Engineer: The target is a DUF1871 family protein from Clostridium jeddahense, possibly just one domain of it, and the binder is a nanobody, numbered sequentially along its chain.

Target: MKICLDHKMIFKNIKPIIDNWDPIDLLPYSPNDEYDNETSRIANQVEGKSADELAQIVFDVFSSSFNHGVFQKSLNECRMIALKILTTLSMI

Starting nanobody: QVQLVETGGGLVQAGGSLRLSCATSGFSVRLYAMGWYRQAPGKERELVASIFRRGTIYYADSVKGRFTISRDNAKNTISLEMNSLKPDDTAVYYCNILPVRIGATVNWGQGTQVTVSS

This is the structural model for those sequences.
Amino acid sequence: MKICLDHKMIFKNIKPIIDNWDPIDLLPYSPNDEYDNETSRIANQVEGKSADELAQIVFDVFSSSFNHGVFQKSLNECRMIALKILTTLSMI
Amino acid sequence: QVQLVETGGGLVQAGGSLRLSCATSGFSVRLYAMGWYRQAPGKERELVASIFRRGTIYYADSVKGRFTISRDNAKNTISLEMNSLKPDDTAVYYCNILPVRIGATVNWGQGTQVTVSS
Repeated sequence: MKICLDHKMIFKNIKPIIDNWDPIDLLPYSPNDEYDNETSRIANQVEGKSADELAQIVFDVFSSSFNHGVFQKSLNECRMIALKILTTLSMI
Repeated sequence: QVQLVETGGGLVQAGGSLRLSCATSGFSVRLYAMGWYRQAPGKERELVASIFRRGTIYYADSVKGRFTISRDNAKNTISLEMNSLKPDDTAVYYCNILPVRIGATVNWGQGTQVTVSS
């Protein structure tokens, strides 16, 4: 089954997952759009990815935005987030 | 006005212990990620321990099992217990709010010197 999801639809569905995860422990003290840059970068790369590939994307996006020692989540935790993302997108 | 003052450094023999303290004012330590850094002569400053707002703690591999970071919200302080000290731990130690995003800047205090002799 081919479902053509545009960036806006993908972003809308990923954002609650990323914001609830809050891997830097910034919410609610930061604006609600704090992770929107990272969410958008993940959304741009999600199509056609396996859970392992998406886990690496999540890991790399956060590692490139936040200093060493600040983003400390493991690739395995990123895989759990990737699975949530893929499950959510499969339900649209 | 945000201020951080490091104390507790000194000269100690290898295998010894020290407790560093970071007195803060102008903000509440319970609301920020805080860290201890060190800088040895000729080396770049490195993060050695951090404590996040919700209590998650991280250590550099070089100090894991020997150093303990803690936070006292009532006193508005962060501490670093350093045990089993090695000559390689010799450095100026600094505390600060963690600069969260890449490219963020921070203002460093004077630090506290730790010297570990053989």

Where is the site?

Analyst: It spans the target's Asp22–Tyr29 loop, helical Glu34 and Glu38, and Ser63–Gln72, which runs from helix into loop. All structures and binding effects here are computed, not measured.

Engineer: What about binder replacements Arg53→Leu, Arg54→Tyr, Tyr58→Gly and Leu98→His?

Analyst: Both CDR2 arginines form salt bridges with target Asp25, Tyr58 rests on target Gln72, and Leu98 on target Val70. The variant ranks worse than the start, our reference, and has no reliable pose. Lost charge pairing may contribute, but the four effects are inseparable.

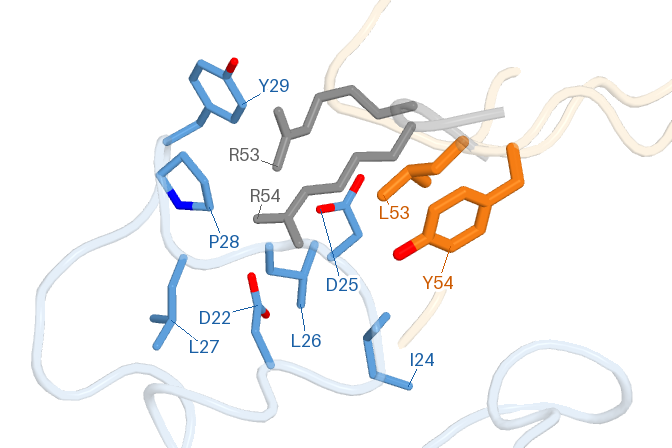
Arg53→Leu and Arg54→Tyr near target Asp22, Asp25 and Tyr29, with old side chains gray, new ones orange and target residues blue. Each close-up shows one of several predicted models, with close polar atoms joined by dashes; the discussion ignores those that don't recur across predictions.

Engineer: And Arg54→Lys with Pro99→Leu?

Analyst: Arg54 pairs with target Asp22 and Asp25, while Pro99 in CDR3 hydrogen-bonds through its backbone to target Asn67. Predicted affinity rises, making this the reference. Lys54 keeps the Asp25 bridge, Leu99 keeps the backbone bond, and binder Phe52 gains target Ile24. Neither replacement can be credited alone.

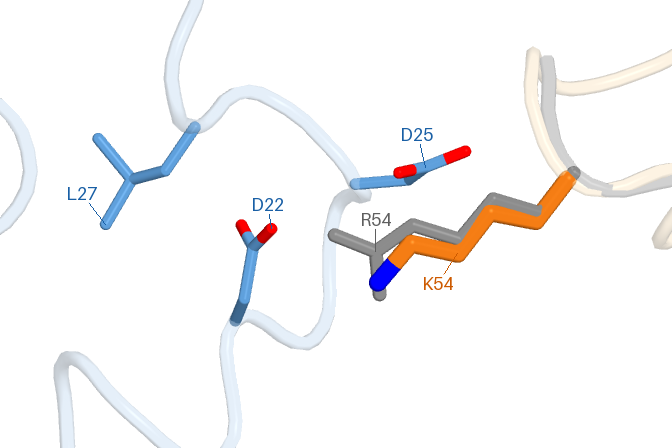
Arg54→Lys beside target Asp22, Asp25 and Leu27.

Engineer: Next, Arg53→Val with Lys54→Arg?

Analyst: Both old residues bridge to target Asp25, and Arg53 also lies against target Tyr29. The ranking is about level, so the reference stays. Val53 retains Tyr29 and Arg54 reaches both aspartates, suggesting that one positive charge suffices here.

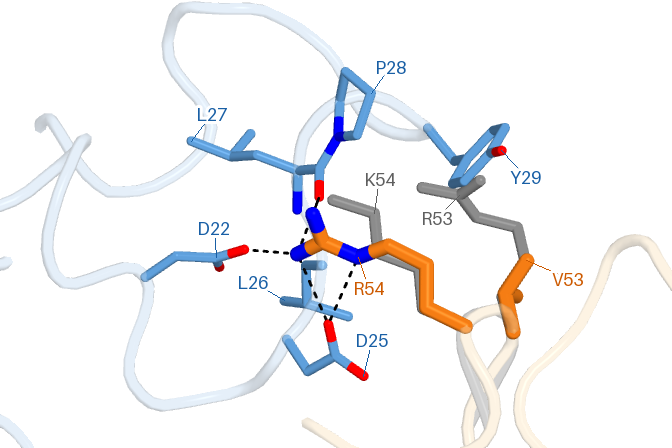
Arg53→Val and Lys54→Arg near target Asp22, Asp25 and Tyr29, with the old binder laid onto the new pose.

Engineer: What does Arg101→Glu do?

Analyst: This CDR3 arginine pairs with target Glu34 and Glu38 and lies against target Phe66. Replacing it is predicted to weaken binding greatly. No dependable pose emerges, probably because the new negative charge repels both glutamates.

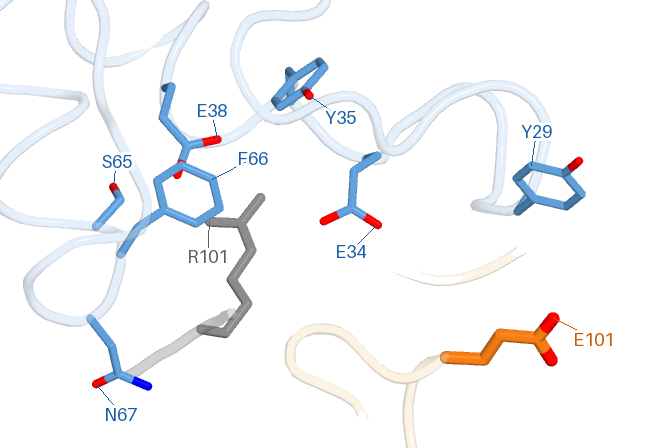
Arg101→Glu near target Glu34, Glu38 and Phe66, with the variant laid onto the earlier design's pose.

Engineer: And the shorter Arg101→Asp?

Analyst: It replaces the same salt-bridging arginine, which also hydrogen-bonds to the backbone of target Glu34. This too ranks far worse, with an uncertain pose. A shorter acid presumably leaves the same charge mismatch.

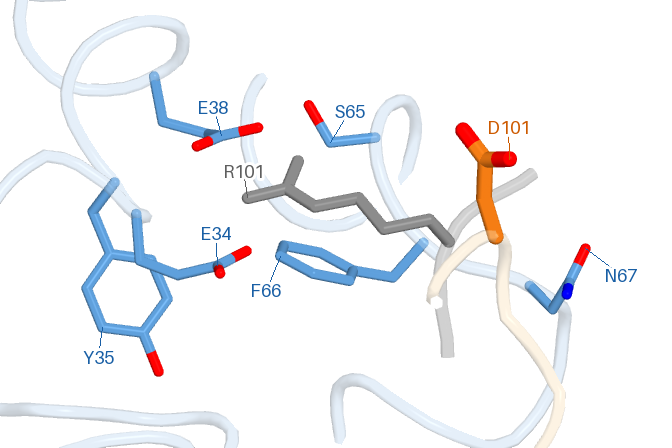
Arg101→Asp near target Glu34, Glu38 and Phe66, with the variant laid onto the earlier design's pose.

Engineer: How about Leu31→Tyr with Arg53→Val?

Analyst: Leu31 in CDR1 and Arg53 both touch target Tyr29, and Arg53 bridges to Asp25. The pair ranks better and becomes the reference. Tyr31 meets Tyr29, while Val53 contacts target Leu26 and Tyr29 and bonds backbone to backbone with Asp25. Binder Thr56 gains hydrogen bonds to Asp25, so CDR2 may sit more snugly.

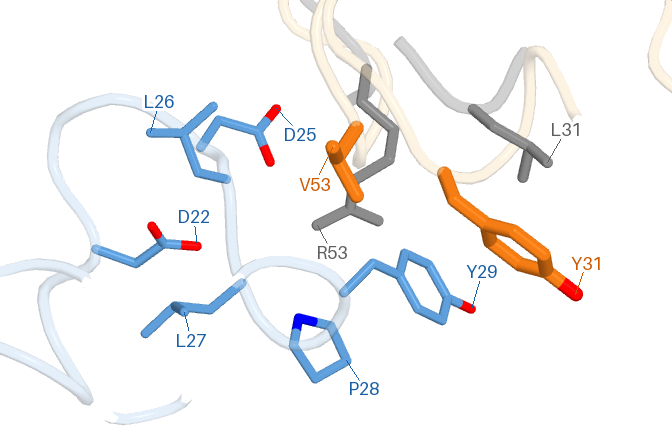
Leu31→Tyr and Arg53→Val near target Asp25, Leu26 and Tyr29.

Engineer: Then Tyr31→Thr, Ala33→Gln, Val100→Tyr and Ile102→Glu?

Analyst: Tyr31 touches target Tyr29, and Ala33 has no stable contact. Val100 lies on target Leu26 and Phe66, and Ile102 along target Ser64–Asn67. Predicted affinity falls sharply. Gln33 and Tyr100 add contacts, but Thr31 loses Tyr29 and Glu102 keeps only a backbone bond to Asn67. The lost packing probably outweighs the gains.

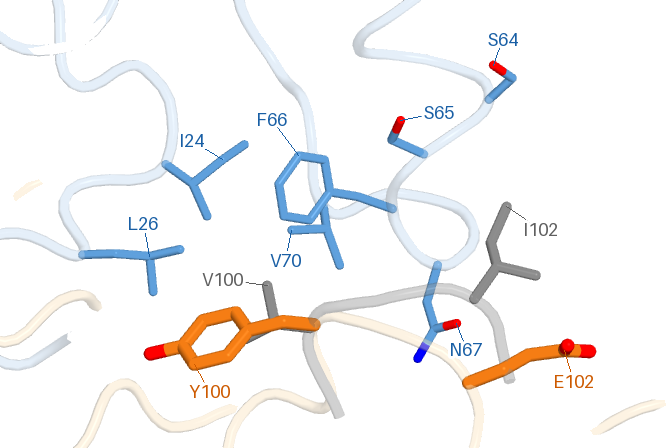
Val100→Tyr and Ile102→Glu near target Leu26, Ser65, Phe66 and Asn67.

Engineer: What of Tyr31→Leu with Phe52→Leu?

Analyst: Tyr31 sits against target Tyr29, and Phe52 in CDR2 spans target Ile24, Asp25 and Val70. The variant ranks worse. Leu31 has no lasting contact and Leu52 reaches only Asp25, so the leucines may cover too little surface.

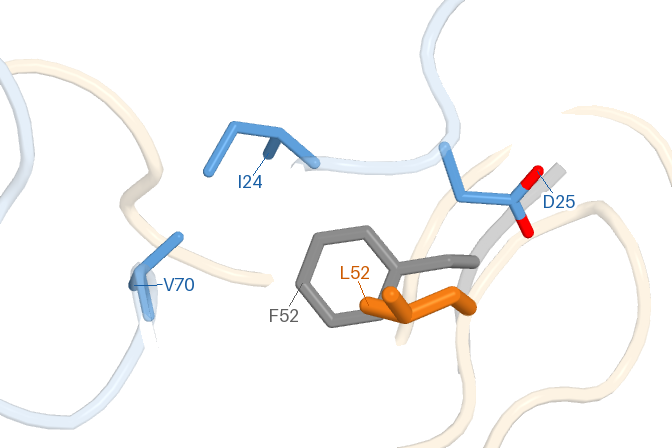
Phe52→Leu beside target Ile24, Asp25 and Val70.

Engineer: And Phe52→Gly, Leu98→Asp, Val100→Ala and Arg101→Lys?

Analyst: Phe52 covers target Ile24 and Val70, Leu98 grazes Val70, Val100 meets Leu26 and Phe66, and Arg101 pairs with the glutamates. Together these are predicted to weaken binding severely, and no pose is trustworthy. Losing so much nonpolar surface is a plausible cause.

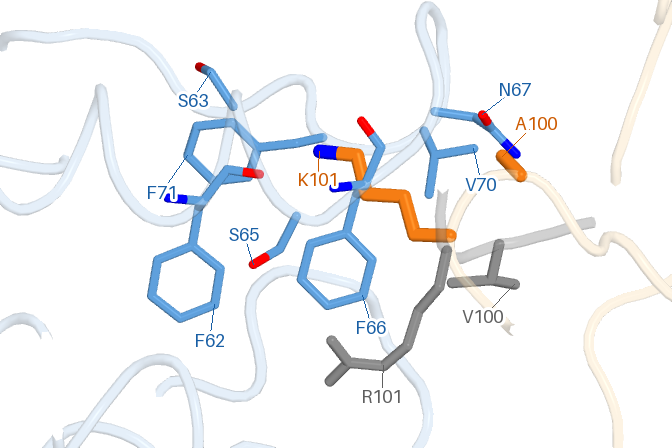
Val100→Ala and Arg101→Lys near target Phe66, Asn67 and Val70, with the variant laid onto the earlier design's pose.

Engineer: How do Lys54→Arg and Ile102→Val fare?

Analyst: In this reference, Lys54 bridges to both target aspartates and Ile102 lines Ser64–Asn67. Predicted affinity is essentially unchanged, and neither is kept. Arg54 retains both bridges, and Val102 loses Ser64 but keeps the backbone bond to target Ser65. These similar side chains apparently do similar jobs.

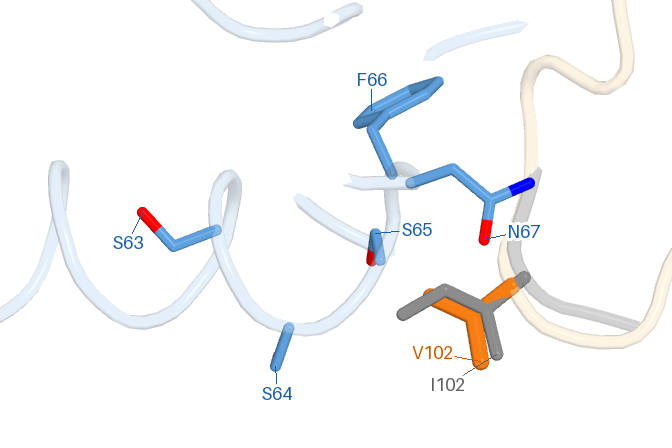
Ile102→Val along target Ser64, Ser65, Phe66 and Asn67.

Engineer: What about Ile57→Phe?

Analyst: Ile57, in CDR2, makes no persistent contact with the target. The replacement is predicted to strengthen binding and joins the reference. Phe57 only brushes target Gln72, so the contacts don't explain the gain.

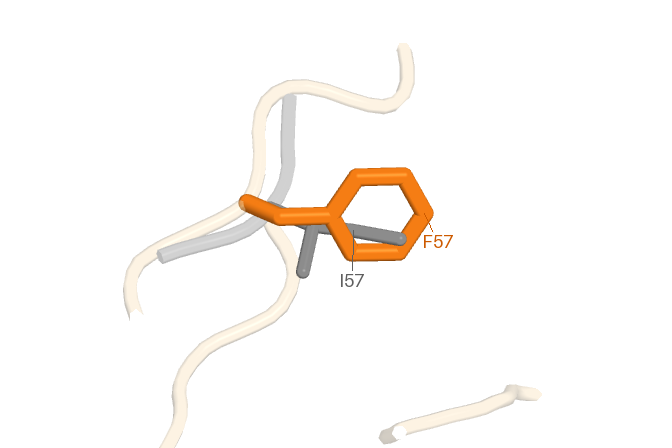
Ile57→Phe, with no target residue close enough to be drawn.

Engineer: And Tyr31→Phe with Phe52→Tyr, losing one hydroxyl and adding another?

Analyst: Tyr31 contacts target Tyr29, and Phe52 contacts target Ile24, Asp25 and Val70. This ranks far worse. Phe31 keeps Tyr29, but Tyr52 and binder Leu98 both lose Val70. The added hydroxyl may fit that nonpolar spot poorly, though it isn't tested alone.

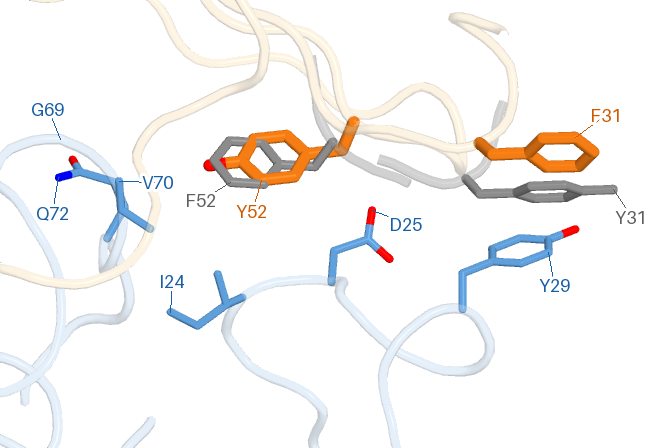
Tyr31→Phe and Phe52→Tyr near target Ile24, Asp25, Tyr29 and Val70.

Engineer: Next, Gly55→Ala, Ile102→Lys, Ala104→Ser and Val106→Gly?

Analyst: Gly55's backbone bonds to target Asp25, Ile102 follows Ser64–Asn67, and the other two have no steady contact. Predicted affinity rises, and all four enter the reference. Ala55 keeps its bond, while Ser104 and Gly106 still make no stable contact. Lys102 preserves most of the packing and adds a hydrogen bond to target Ser63's backbone, a possible but unisolated source of the gain.

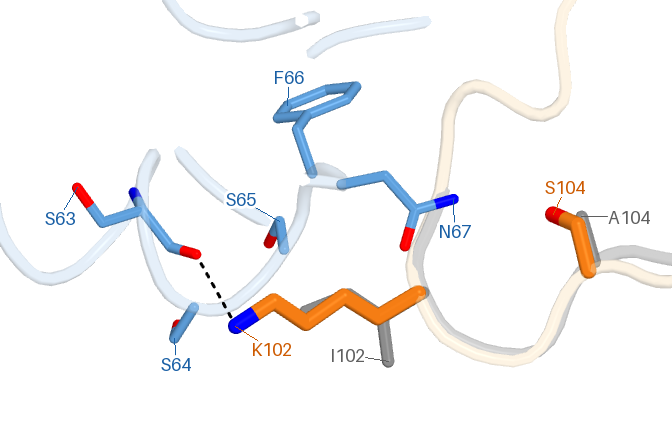
Ile102→Lys and Ala104→Ser, with target Ser63–Asn67.

Engineer: What about Phe52→Asp, Val53→Ala, Phe57→Val and Leu98→Ala?

Analyst: Phe52 and Leu98 share target Val70, Val53 meets target Leu26 and Tyr29, and Phe57's backbone now bonds to target Gln72. The variant ranks much worse and has no credible pose. It likely suffers from reduced packing and from an acid placed near target Asp25.

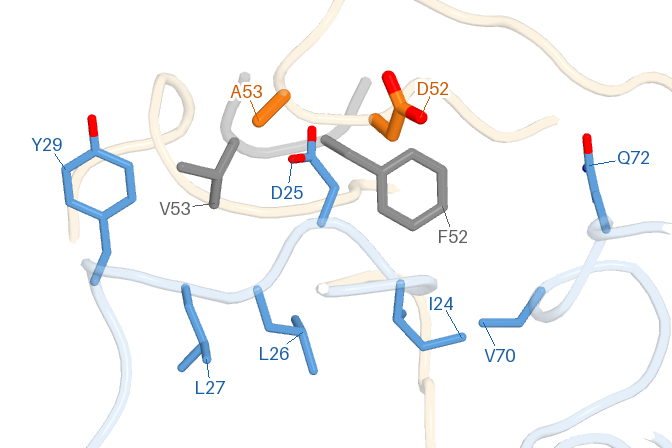
Phe52→Asp and Val53→Ala near target Ile24, Asp25, Tyr29 and Val70.

Engineer: And Phe52→Gln with Val100→Tyr?

Analyst: Phe52 lies across target Ile24, Asp25 and Val70, and Val100 across target Leu26, Phe66 and Val70. Predicted affinity falls steeply. Tyr100 adds Ile24, but Gln52 only skims Ile24 and Asp25, and binder Val53 and Ala55 lose their bonds to Asp25. Either the missing ring or the added bulk could unseat CDR2.

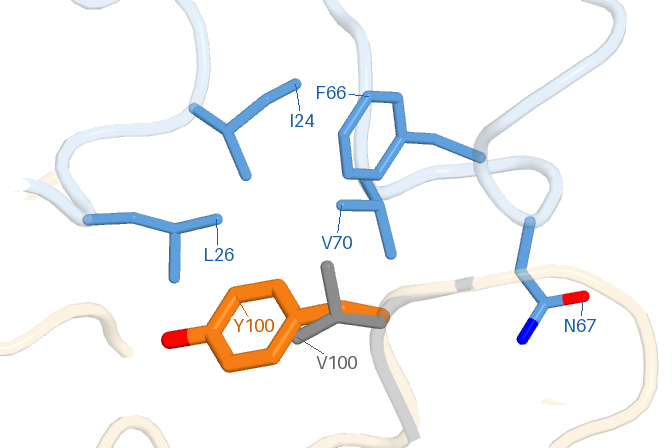
Val100→Tyr among target Ile24, Leu26, Phe66 and Val70.

Engineer: How about Phe52→Tyr with Arg101→Lys?

Analyst: Phe52 covers target Ile24 and Val70, and Arg101 bridges Glu34 and Glu38. The pair ranks far worse, leaving the pose unresolved. Lysine keeps the charge but may not reproduce arginine's hydrogen bonds. Tyr52 also appears in an earlier weak variant, so it could be responsible instead.

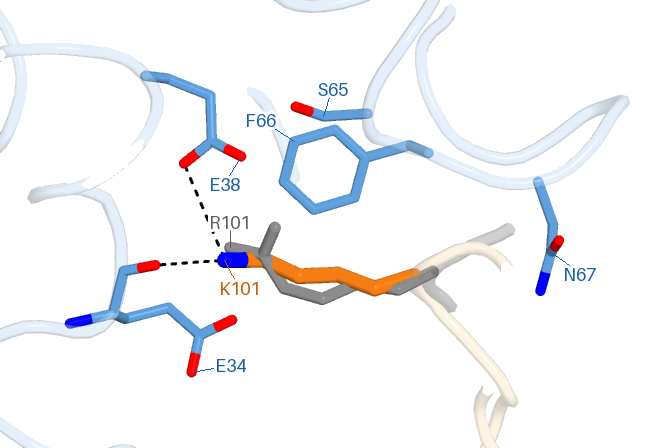
Arg101→Lys near target Glu34, Glu38 and Phe66.

Engineer: What does Lys102→Gly do?

Analyst: Lys102 bonds to the backbones of target Ser63 and Ser65 and lies against Ser64, Phe66 and Asn67. Its removal is predicted to weaken binding greatly. Gly102 keeps only a backbone bond to Asn67, and CDR2 loses contacts too. A side chain here probably helps hold the whole pose.

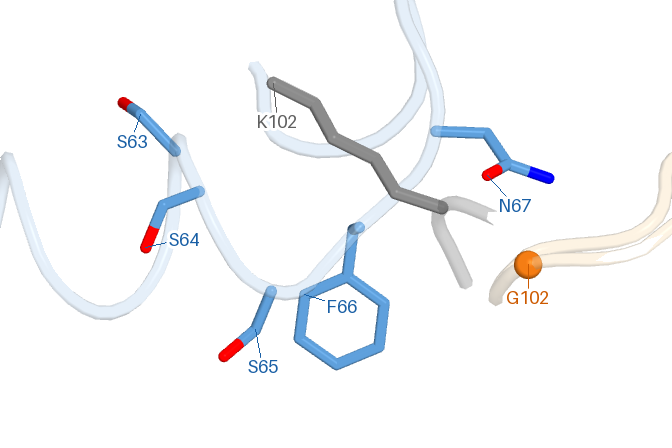
Lys102→Gly along target Ser63–Asn67.

Engineer: And Phe52→His?

Analyst: Phe52 again starts against target Ile24, Asp25 and Val70. Predicted affinity falls a long way. His52 touches Asp25 and hydrogen-bonds to Ile24's backbone but no longer packs against Ile24 or Val70. A polar ring seems a poor substitute on this hydrophobic patch.

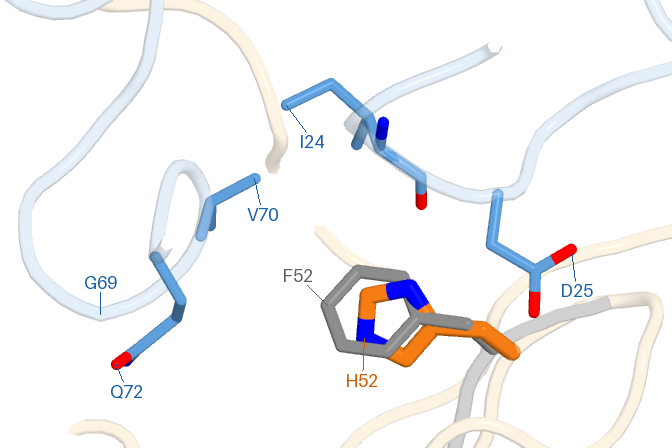
Phe52→His beside target Ile24, Asp25 and Val70.

Engineer: Which design is best overall?

Analyst: The current reference, which ranks far better than the start and has a confidently predicted interface. It carries Leu31→Tyr, Arg53→Val, Arg54→Lys, Gly55→Ala, Ile57→Phe, Pro99→Leu, Ile102→Lys, Ala104→Ser and Val106→Gly.

Final nanobody: QVQLVETGGGLVQAGGSLRLSCATSGFSVRYYAMGWYRQAPGKERELVASIFVKATFYYADSVKGRFTISRDNAKNTISLEMNSLKPDDTAVYYCNILLVRKGSTGNWGQGTQVTVSS

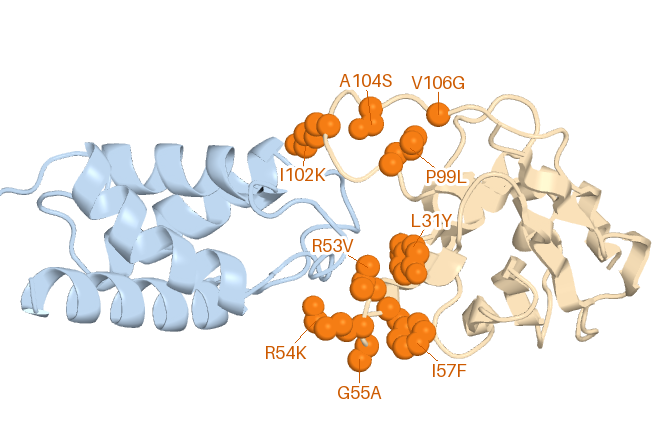
The final complex, with the target pale blue, the binder pale orange and side chains that differ from the start as orange spheres.

Engineer: So what does this target want from a binder?

Analyst: The predictions favor Phe52 over the target's Ile24 and Val70, and Arg101 between its Glu34 and Glu38. They favor lysine or arginine at binder position 54 for target Asp22 and Asp25, and Tyr31 and Val53 against target Tyr29.

In CDR3, they favor Val100 against target Leu26 and Phe66, backbone bonds to target Ser65 and Asn67, and a side chain at 102 that packs along that stretch. Lysine is in the best design, with isoleucine and valine also tolerated. Phe57 is favored for reasons that remain unclear.

They disfavor acids at 101, glycine at 102 and histidine at 52. Other replacements of Phe52, along with Tyr100, Lys101 and Glu102, appear only in combinations that rank worse, so the case against each is less certain.